Engineer: The target is a DUF5348 domain-containing protein from Desulfovibrionaceae, and this sequence may be one domain of it: MEYTEANIPVEIKHGEYLNFEDGSYLYWESNGEAKNVFLGSGFEPDTEIFPGNSWEFSKSGKQFRLTAKFEDALLVEKL
The starting antibody Fv, heavy chain then light chain: VH: QVKLVESGGGVVQPGRSLRLSCEASGFTYDSGQVHWVRQAPGKGLEWVAVINLVIGPIYYADSVKGRFTISRDNSKNTVFMQMDSLRAEDTAVYYCHRTLFLGKKVLDYWGQGTLVTVSS VL: DIQMTQSPSTLSASVGDRVTITCRASQSISNKLAWYQQKAGKAPKLLIYKASTLHSGVPSRFSGSGSETDFTLTISSLQPDDVATYYCQQSDVFPLTFGQGTKVEIK

Here is the predicted structure of the unmutated complex.
């Protein structure tokens, strides 16, 4: 499943991803304890989010919040 | 034993095709990315292509775009790179490369390389 | 495409010397830079990722620093086992470009 910024707020599951307007991707992988979150090329994780926690970032002048759900989902919100 | 093994290299004439394989042993292709990196004799490393095993996207370097195609066969735990319309400048050792980020642990794997020689 | 410029192209130093290799990106790549070591006839080996994080099993004499566009690999005390070619690679955006390499020799 592929999402865009128009779908925000959205929960993205493992194997799903969100395309930003600049063509970069947002997705996640479990590392056993937390969610590794990947932006850009996705070569290495940009951050690690433990269940229930959030991480905020900026892209193209916009602010976003990612929340690692306890289930198989990453909640994406625009601030 | 955890490793990546490339195969399918050889000597071919310009304009011909080869298919490279990158087979994983000791782990499955269910996470991360698989990259192809090449090195012409006596030269530096050149990134060629990637498949994202989690979400599916594939990207190619401009020098190979339209001629090389990555595919995968999950039943054989193998990533393929079909190389069509080969040119002399494609002569190189081809490596497959994979890095896994597992919390506190980072695992970095390179195959041994497979030589592709494109000559008349 | 992001160009990665390494300096110097070749470097000759004595055992025990402090060795510094630099890598400059043509645009900011934050900390998304790796250093690889390649010995003749072998596949590359990861030394440093995320600009400054030492990969497991790499001797502590290796270190990485920098961010954005300017990065440095340092060998605090050069050893014979360190004779190799060193490459930086950016991993921020495709294509994931390498520097041209730095060959390190013992004089």
């Amino acid at each position: 499943m592929e999402y865009t910024e128009a779908n925000i707020p959205v929960e993205i599951k493992h194997g799903e991803y969100l395309n930003f307007e600049d063509g970069s991707y947002l997705y996640w992988e479990s590392n056993g304890e937390a969610k590794n979150v990947f932006l850009g090329s996705g070569f290495e994780p940009d951050t690690e989010i433990f269940p229930g926690n959030s991480w905020e970032f900026s892209k193209s002048g916009k602010q976003f919040r990612l929340t690692a759900k306890f289930e198989d989902a990453l909640l994406v919100e625009k601030l | 034993q955890v490793k990546l093994v490339e195969s399918g290299g050889g000597v071919v004439q310009p304009g011909r095709s080869l298919r490279l394989s990158c087979e994983a042993s000791g782990f499955t292709y269910d996470s991360g990315q698989v990259h192809w990196v090449r090195q012409a004799p006596g030269k530096g490393l050149e990134w060629v292509a990637v498949i994202n095993l989690v979400i599916g996207p594939i990207y190619y370097a401009d020098s190979v775009k339209g001629r090389f195609t990555i595919s995968r066969d999950n039943s054989k735990n193998t990533v393929f790179m079909q190389m069509d319309s080969l040119r002399a400048e494609d002569t190189a050792v081809y490596y497959c490369h994979r890095t896994l980020f597992l919390g506190k642990k980072v695992l970095d794997y390179w195959g041994q390389g497979t030589l592709v020689t494109v000559s008349s | 495409d992001i160009q990665m410029t390494q300096s110097p192209s070749t470097l000759s130093a004595s055992v025990g010397d402090r060795v510094t290799i630099t890598c400059r990106a043509s645009q900011s790549i934050s900390n998304k830079l790796a250093w690889y070591q390649q010995k003749a006839g072998k596949a590359p080996k990861l030394l440093i990722y995320k600009a400054s994080t030492l990969h497991s099993g790499v001797p502590s004499r290796f270190s990485g620093s920098g961010s954005e566009t300017d990065f440095t690999l340092t060998i605090s005390s050069l050893q014979p086992d360190d004779v190799a070619t060193y490459y930086c690679q950016q991993s921020d955006v495709f294509p994931l470009t390498f520097g041209q390499g730095t060959k390190v020799e013992i004089k």
Nothing here was measured in a lab: the structures are computed, and so is every effect on binding.

Engineer: First mutation, in CDR-H2. True or false: H:P57K would cost the binder some of its predicted binding to the target?

Analyst: False; the mutant is predicted to gain binding, and it becomes the parent. Residues with H: or L: are the binder's, numbered straight along each chain; those without a prefix are the target's. H:P57 lies against Y17 and Y25, and H:K57 stays on the same two tyrosines. Probably lysine's long, partly greasy chain covers those rings well.

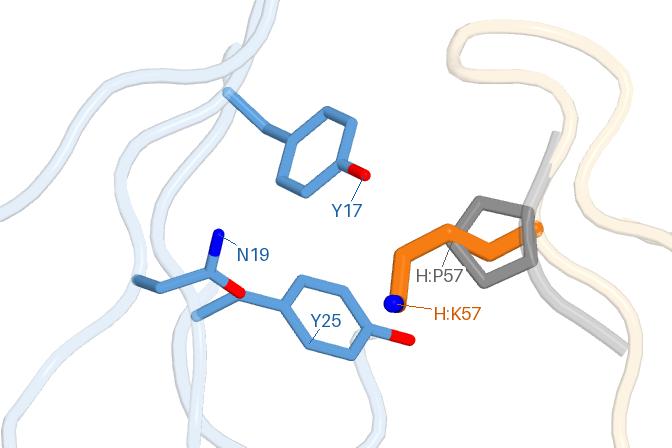
H:P57K beside target residues Y17, N19 and Y25, with the old side chain in gray, the new one in orange and the target in blue. Only one of the repeated predictions is pictured each time, with dashes for its possible hydrogen bonds; only those that persist from model to model count as bonds in the text.

Engineer: Next is a double mutant, H:V106L in CDR-H3 with L:A34E in CDR-L1. Is it predicted to be a stronger or weaker binder than the parent?

Analyst: Stronger, by prediction, so it is the new parent. Neither old side chain has a steady target contact; both new ones rest against F43. Leucine plausibly helps by offering F43 more greasy surface. The glutamate also sits near E44, a like charge that should be unfavorable. L:S91, L:D92 and L:V93 gain backbone hydrogen bonds to the S41-G42 stretch, while the heavy chain gives up contacts with E29 and N36. The two mutations come together, so the gain can't be assigned to either.

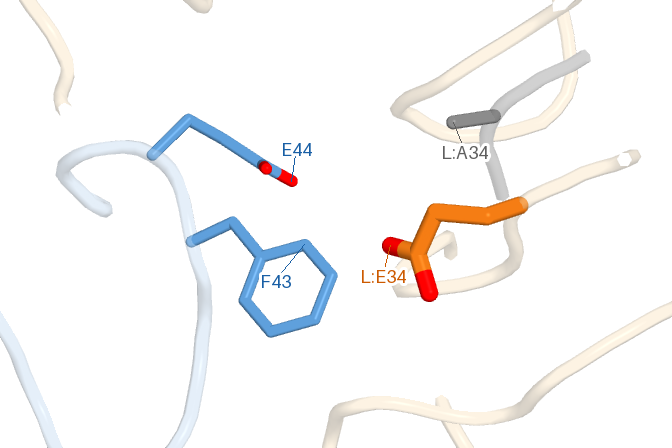
L:A34E beside target residues F43 and E44.

Engineer: Can I order H:H35W/L:L96M, one change in CDR-H1 and one in CDR-L3, without worrying about losing predicted binding?

Analyst: No, binding is predicted to drop sharply, and the parent stays. Both original residues pack against F43. H:W35 still does, and L:M96 touches S41 as well. But H:L106 comes off F43, and L:S91 loses its backbone hydrogen bond with G42. One possible reason is that the bulky tryptophan crowds its neighbors around F43.

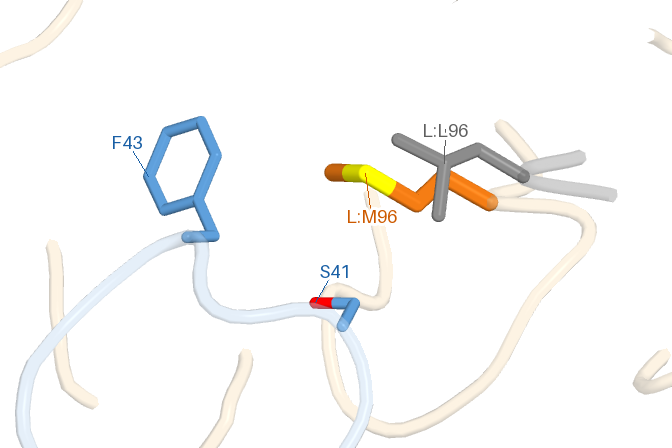
L:L96M beside target residues S41 and F43.

Engineer: Now a triple: H:V54I and H:K57V in CDR-H2, with L:K50Y in CDR-L2. True or false: it would cost the binder some of its predicted binding?

Analyst: True, and the predicted loss is large; the parent is unchanged. Yet the contacts look healthy. H:I54 keeps H14 and Y27 and adds E29, H:V57 stays on Y17 and Y25, and L:Y50 still packs on E44, adding a backbone hydrogen bond to it. These contacts don't explain the result, and the trio doesn't show which mutation is responsible.

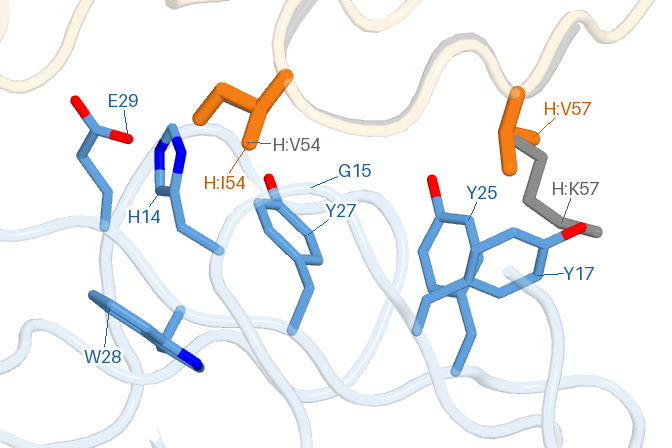
H:V54I and H:K57V beside target residues H14, G15, Y17, Y25, Y27, W28 and E29.

Engineer: L:E34W changes that CDR-L1 glutamate alone. Is the mutant predicted to be stronger or weaker than the parent?

Analyst: Weaker, according to the model, so the parent stands. The tryptophan keeps the packing on F43 and swaps the like-charge approach to E44 for a hydrogen bond, which sounds like an improvement. Elsewhere, though, H:L106 leaves F43, and L:S91 and L:D92 lose backbone hydrogen bonds to G42 and S41. Perhaps the larger side chain disturbs that packed neighborhood.

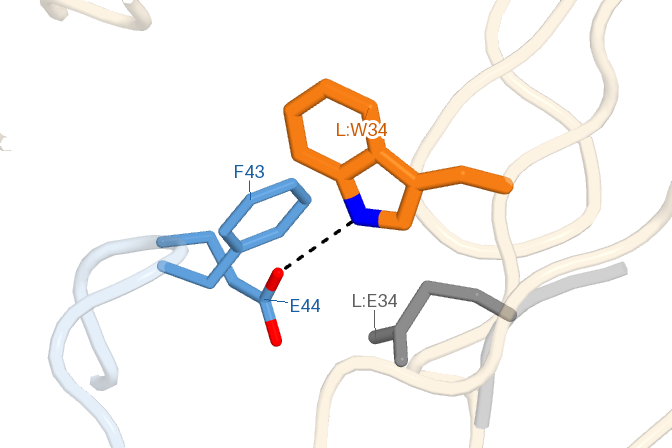
L:E34W beside target residues F43 and E44.

Engineer: Can I order H:N52A/L:S91K, in CDR-H2 and CDR-L3, and expect predicted binding to hold?

Analyst: No, a large drop is predicted, and the parent remains. In the parent, H:N52 hydrogen-bonds to Y27. L:S91 packs on F43 and uses its backbone to bond S41 and G42. The model can't place the mutant reliably, so there are no new contacts to compare. Alanine can't replace asparagine's side-chain hydrogen bonding, which may be part of the loss, but the lysine changes at the same time.

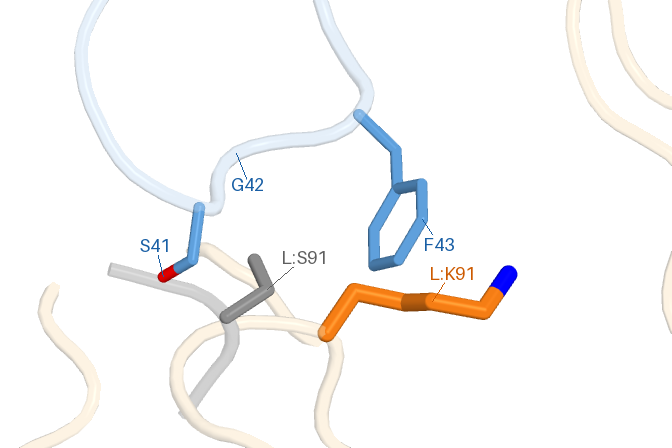
L:S91K beside target residues S41, G42 and F43.

Engineer: Back to CDR-H3 with H:L106F. True or false: it would cost the binder some of its predicted binding?

Analyst: True, binding is predicted to weaken, and the parent is kept. Phenylalanine still packs on F43, as leucine does. What changes is the light chain: L:S91 loses its backbone bond with G42, L:V93 loses its own to S41, and L:D92 holds S41 through a different backbone pairing. The bigger ring may fit less comfortably here.

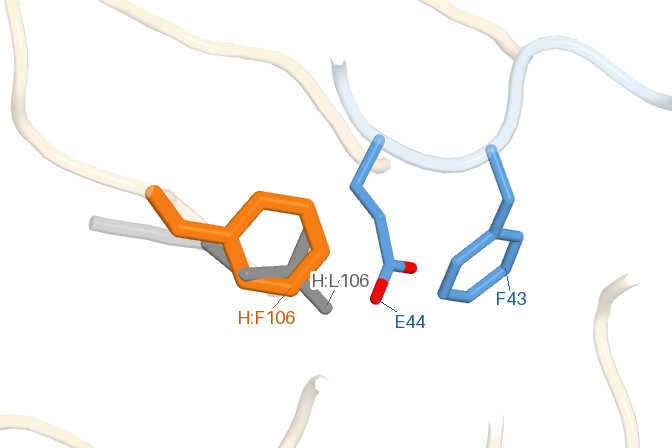
H:L106F beside target residues F43 and E44.

Engineer: H:V54N/L:K32N/L:F94K touches CDR-H2, CDR-L1 and CDR-L3. Is this mutant predicted to be stronger or weaker than the parent?

Analyst: Much weaker, by prediction; the parent carries on. H:V54 packs on H14 and Y27, L:K32 forms a salt bridge with D46, and L:F94 packs on Y25 and S41. Again the mutant has no dependable modelled pose. Asparagine is uncharged, so the salt bridge to D46 can't survive, a likely contributor. The other two mutations could matter as much.

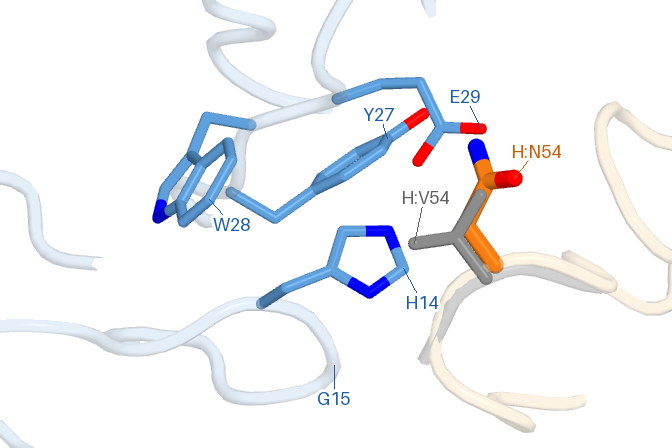
H:V54N, laid onto the earlier design's pose, beside target residues H14, G15, Y27, W28 and E29.

Engineer: Can I order H:I55V/H:L106P/L:D92T, spread over CDR-H2, CDR-H3 and CDR-L3, without a predicted loss?

Analyst: No, binding is expected to fall, and the parent stays. H:V55 keeps G15, Y17 and Y27 but drops Y25, which fits valine being smaller. H:P106 no longer makes steady contact with F43. L:T92 only grazes G40 and S41, where the aspartate's backbone had a hydrogen bond to S41. H:H35 and H:H97 also leave F43. New contacts from H:N52 to Y25 and L:L46 to F43 don't make up for it in the prediction.

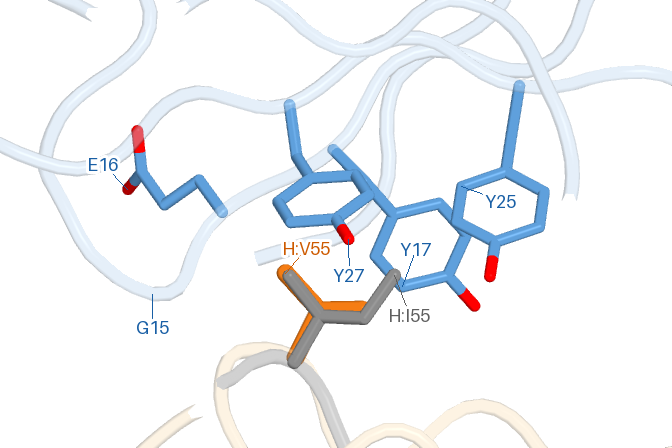
H:I55V beside target residues G15, E16, Y17, Y25 and Y27.

Engineer: H:L106I on its own, then. True or false: it would cost the binder some of its predicted binding?

Analyst: True, with a large predicted loss, so the parent holds. Isoleucine is the same size and just as greasy as leucine, yet its steady packing on F43 disappears. Shape is the likely reason: isoleucine branches closer to the backbone. With only one mutation, the loss belongs to this position.

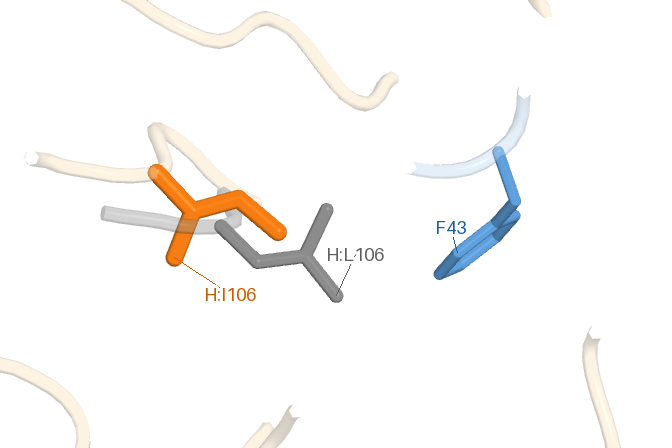
H:L106I beside target residue F43.

Engineer: Next, H:F101Y in CDR-H3 with L:E34A in CDR-L1. Is the pair predicted to be stronger or weaker than the parent?

Analyst: Far weaker, as modelled, and the parent is unchanged. H:Y101 stays on E44 and P45, just like the phenylalanine. L:A34 loses F43, presumably because alanine is too short to reach it. H:H35 and H:H97 also come away from F43, while H:Q33 moves onto it and gives up its hydrogen bond to the backbone of S41. The pair doesn't separate the two effects.

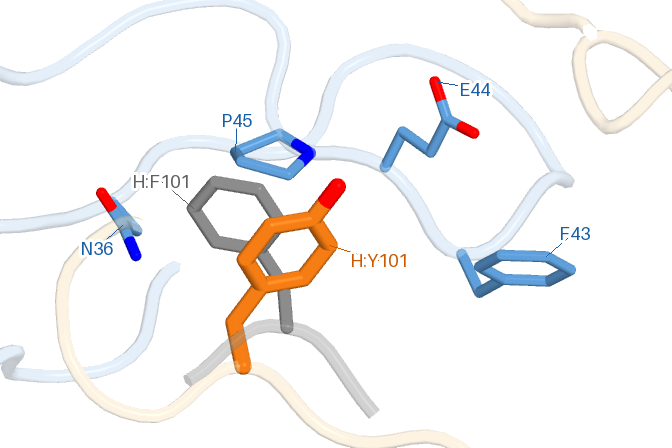
H:F101Y beside target residues N36, F43, E44 and P45.

Engineer: Can I order L:Y49Q/L:K50E, a framework position and its CDR-L2 neighbor, without worrying about predicted binding?

Analyst: Yes, binding is predicted to hold steady, about level with the parent. That is no improvement, so the mutations aren't carried forward. L:Y49 makes only slight contact with E44; L:Q49 hydrogen-bonds to it. L:E50 still packs on E44 as the lysine does, but now brings a like charge. The new hydrogen bond may offset that repulsion.

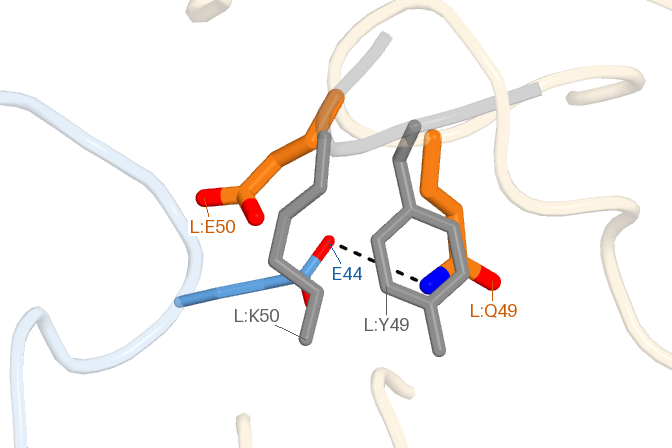
L:Y49Q and L:K50E beside target residue E44.

Engineer: H:H35R/H:H97M/L:E34G changes CDR-H1, CDR-H3 and CDR-L1 together. True or false: it would cost the binder some of its predicted binding?

Analyst: True, and heavily, by prediction; the parent stays. All three original residues pack on F43. H:R35 still does, but H:M97 and L:G34 have no steady target contact, and L:S91 and L:L96 leave F43 too. Glycine has no side chain to offer, so some loss there makes sense. The individual shares remain unknown.

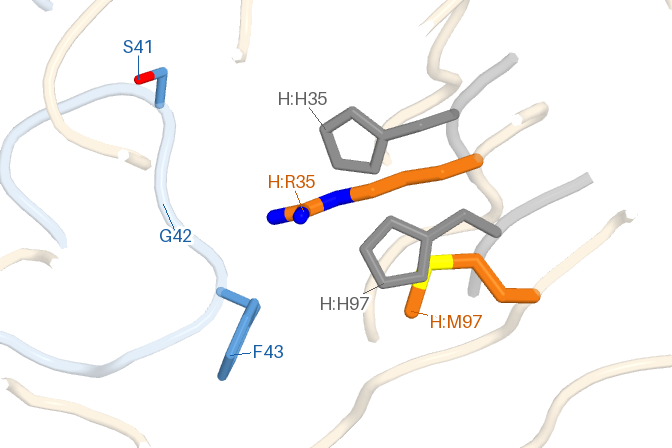
H:H35R and H:H97M beside target residues S41, G42 and F43.

Engineer: Another triple: H:K57L in CDR-H2, H:F101W in CDR-H3 and L:V93D in CDR-L3. Is it predicted to be stronger or weaker than the parent?

Analyst: Stronger, in the model's estimate, and it becomes the new parent. The contact partners don't change: H:L57 on Y17 and Y25, H:W101 on E44 and P45, and L:D93 with its backbone hydrogen bond to S41. Tryptophan's larger aromatic surface may cover P45 better, but the contacts don't show where the gain comes from.

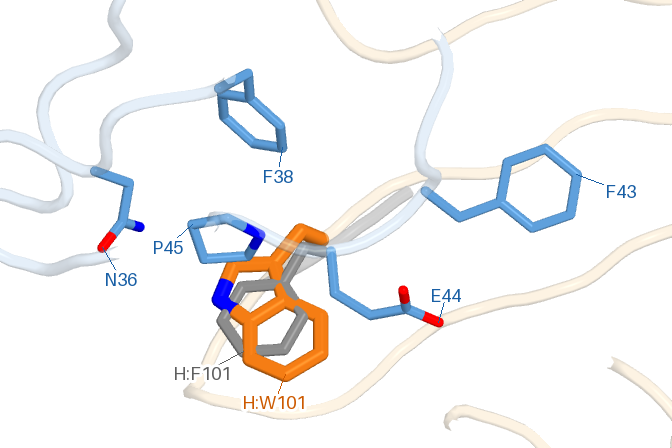
H:F101W beside target residues N36, F38, F43, E44 and P45.

Engineer: Can I order H:D30K/H:W101L/L:S91Y, in CDR-H1, CDR-H3 and CDR-L3, and keep the predicted binding?

Analyst: No, a large drop is predicted, so the parent stays. H:30 has no steady target contact before or after. H:L101 keeps P45 but loses E44, in line with its smaller surface. L:Y91 gains packing on G42 and E44 and a hydrogen bond to E44, but loses the backbone pairing with G42. H:H35 and H:H97 also leave F43. The added contacts evidently don't compensate, and no single mutation can be blamed.

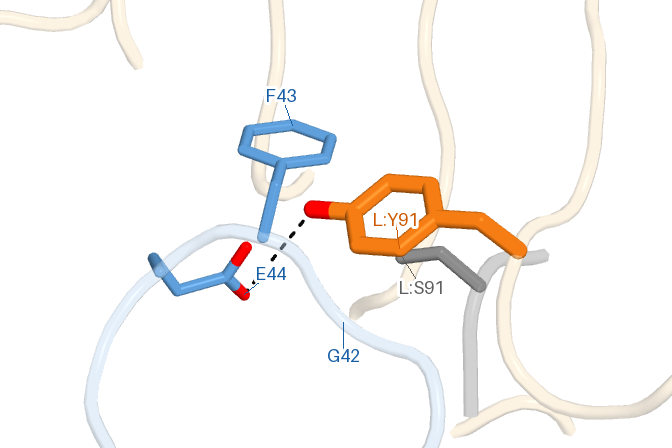
L:S91Y beside target residues G42, F43 and E44.

Engineer: Which design finishes on top, and what does it carry?

Analyst: The parent from the H:K57L/H:F101W/L:V93D step. Against the start it has H:P57L, H:F101W, H:V106L, L:A34E and L:V93D, and it is predicted to bind far better.
Final design, heavy chain then light chain: VH: QVKLVESGGGVVQPGRSLRLSCEASGFTYDSGQVHWVRQAPGKGLEWVAVINLVIGLIYYADSVKGRFTISRDNSKNTVFMQMDSLRAEDTAVYYCHRTLWLGKKLLDYWGQGTLVTVSS VL: DIQMTQSPSTLSASVGDRVTITCRASQSISNKLEWYQQKAGKAPKLLIYKASTLHSGVPSRFSGSGSETDFTLTISSLQPDDVATYYCQQSDDFPLTFGQGTKVEIK

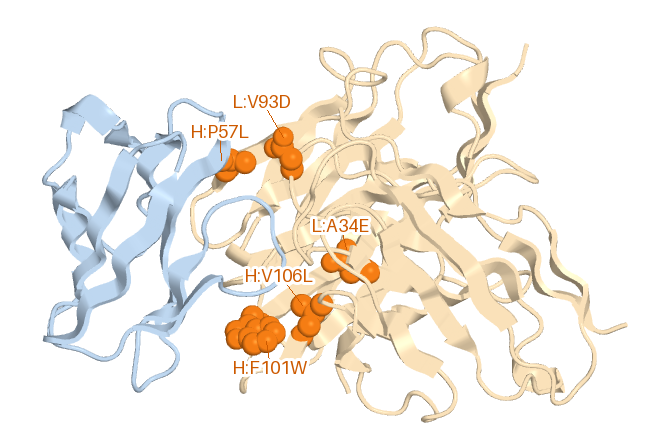
The whole final complex, target in pale blue and binder in pale orange, with the side chains that differ from the start as orange spheres.

Engineer: So what does this target want from a binder?

Analyst: Above all, the predictions favor a snug pocket around F43, with backbone hydrogen bonds to S41 and G42 beside it. H:106 wants leucine: phenylalanine and isoleucine each lose alone, and proline loses in a group. At L:34, glutamate is favored despite its closeness to E44; tryptophan loses alone, alanine and glycine only within groups. H:H35, H:H97 and L:L96 also line F43, and every group that changes them loses.

At H:101, a broad aromatic suits E44 and P45. Tryptophan is in the best design, though its own share is unproven. H:57 needs a side chain that lies along Y17 and Y25; lysine works, and leucine sits in the winning group. Nearby, keep greasy H:V54 and H:I55, and H:N52 for its hydrogen bond to Y27.

L:K32 pairs with D46 and H:K104 with E48, so positive charge suits those spots. Keep L:S91 small, as both larger replacements fall in losing groups. L:49 and L:50 look more forgiving, since glutamine and glutamate together hold level.

What to avoid is extra bulk or altered shape around F43, and judging a mutation by its new contacts alone: several mutants gain contacts and are still predicted to bind worse.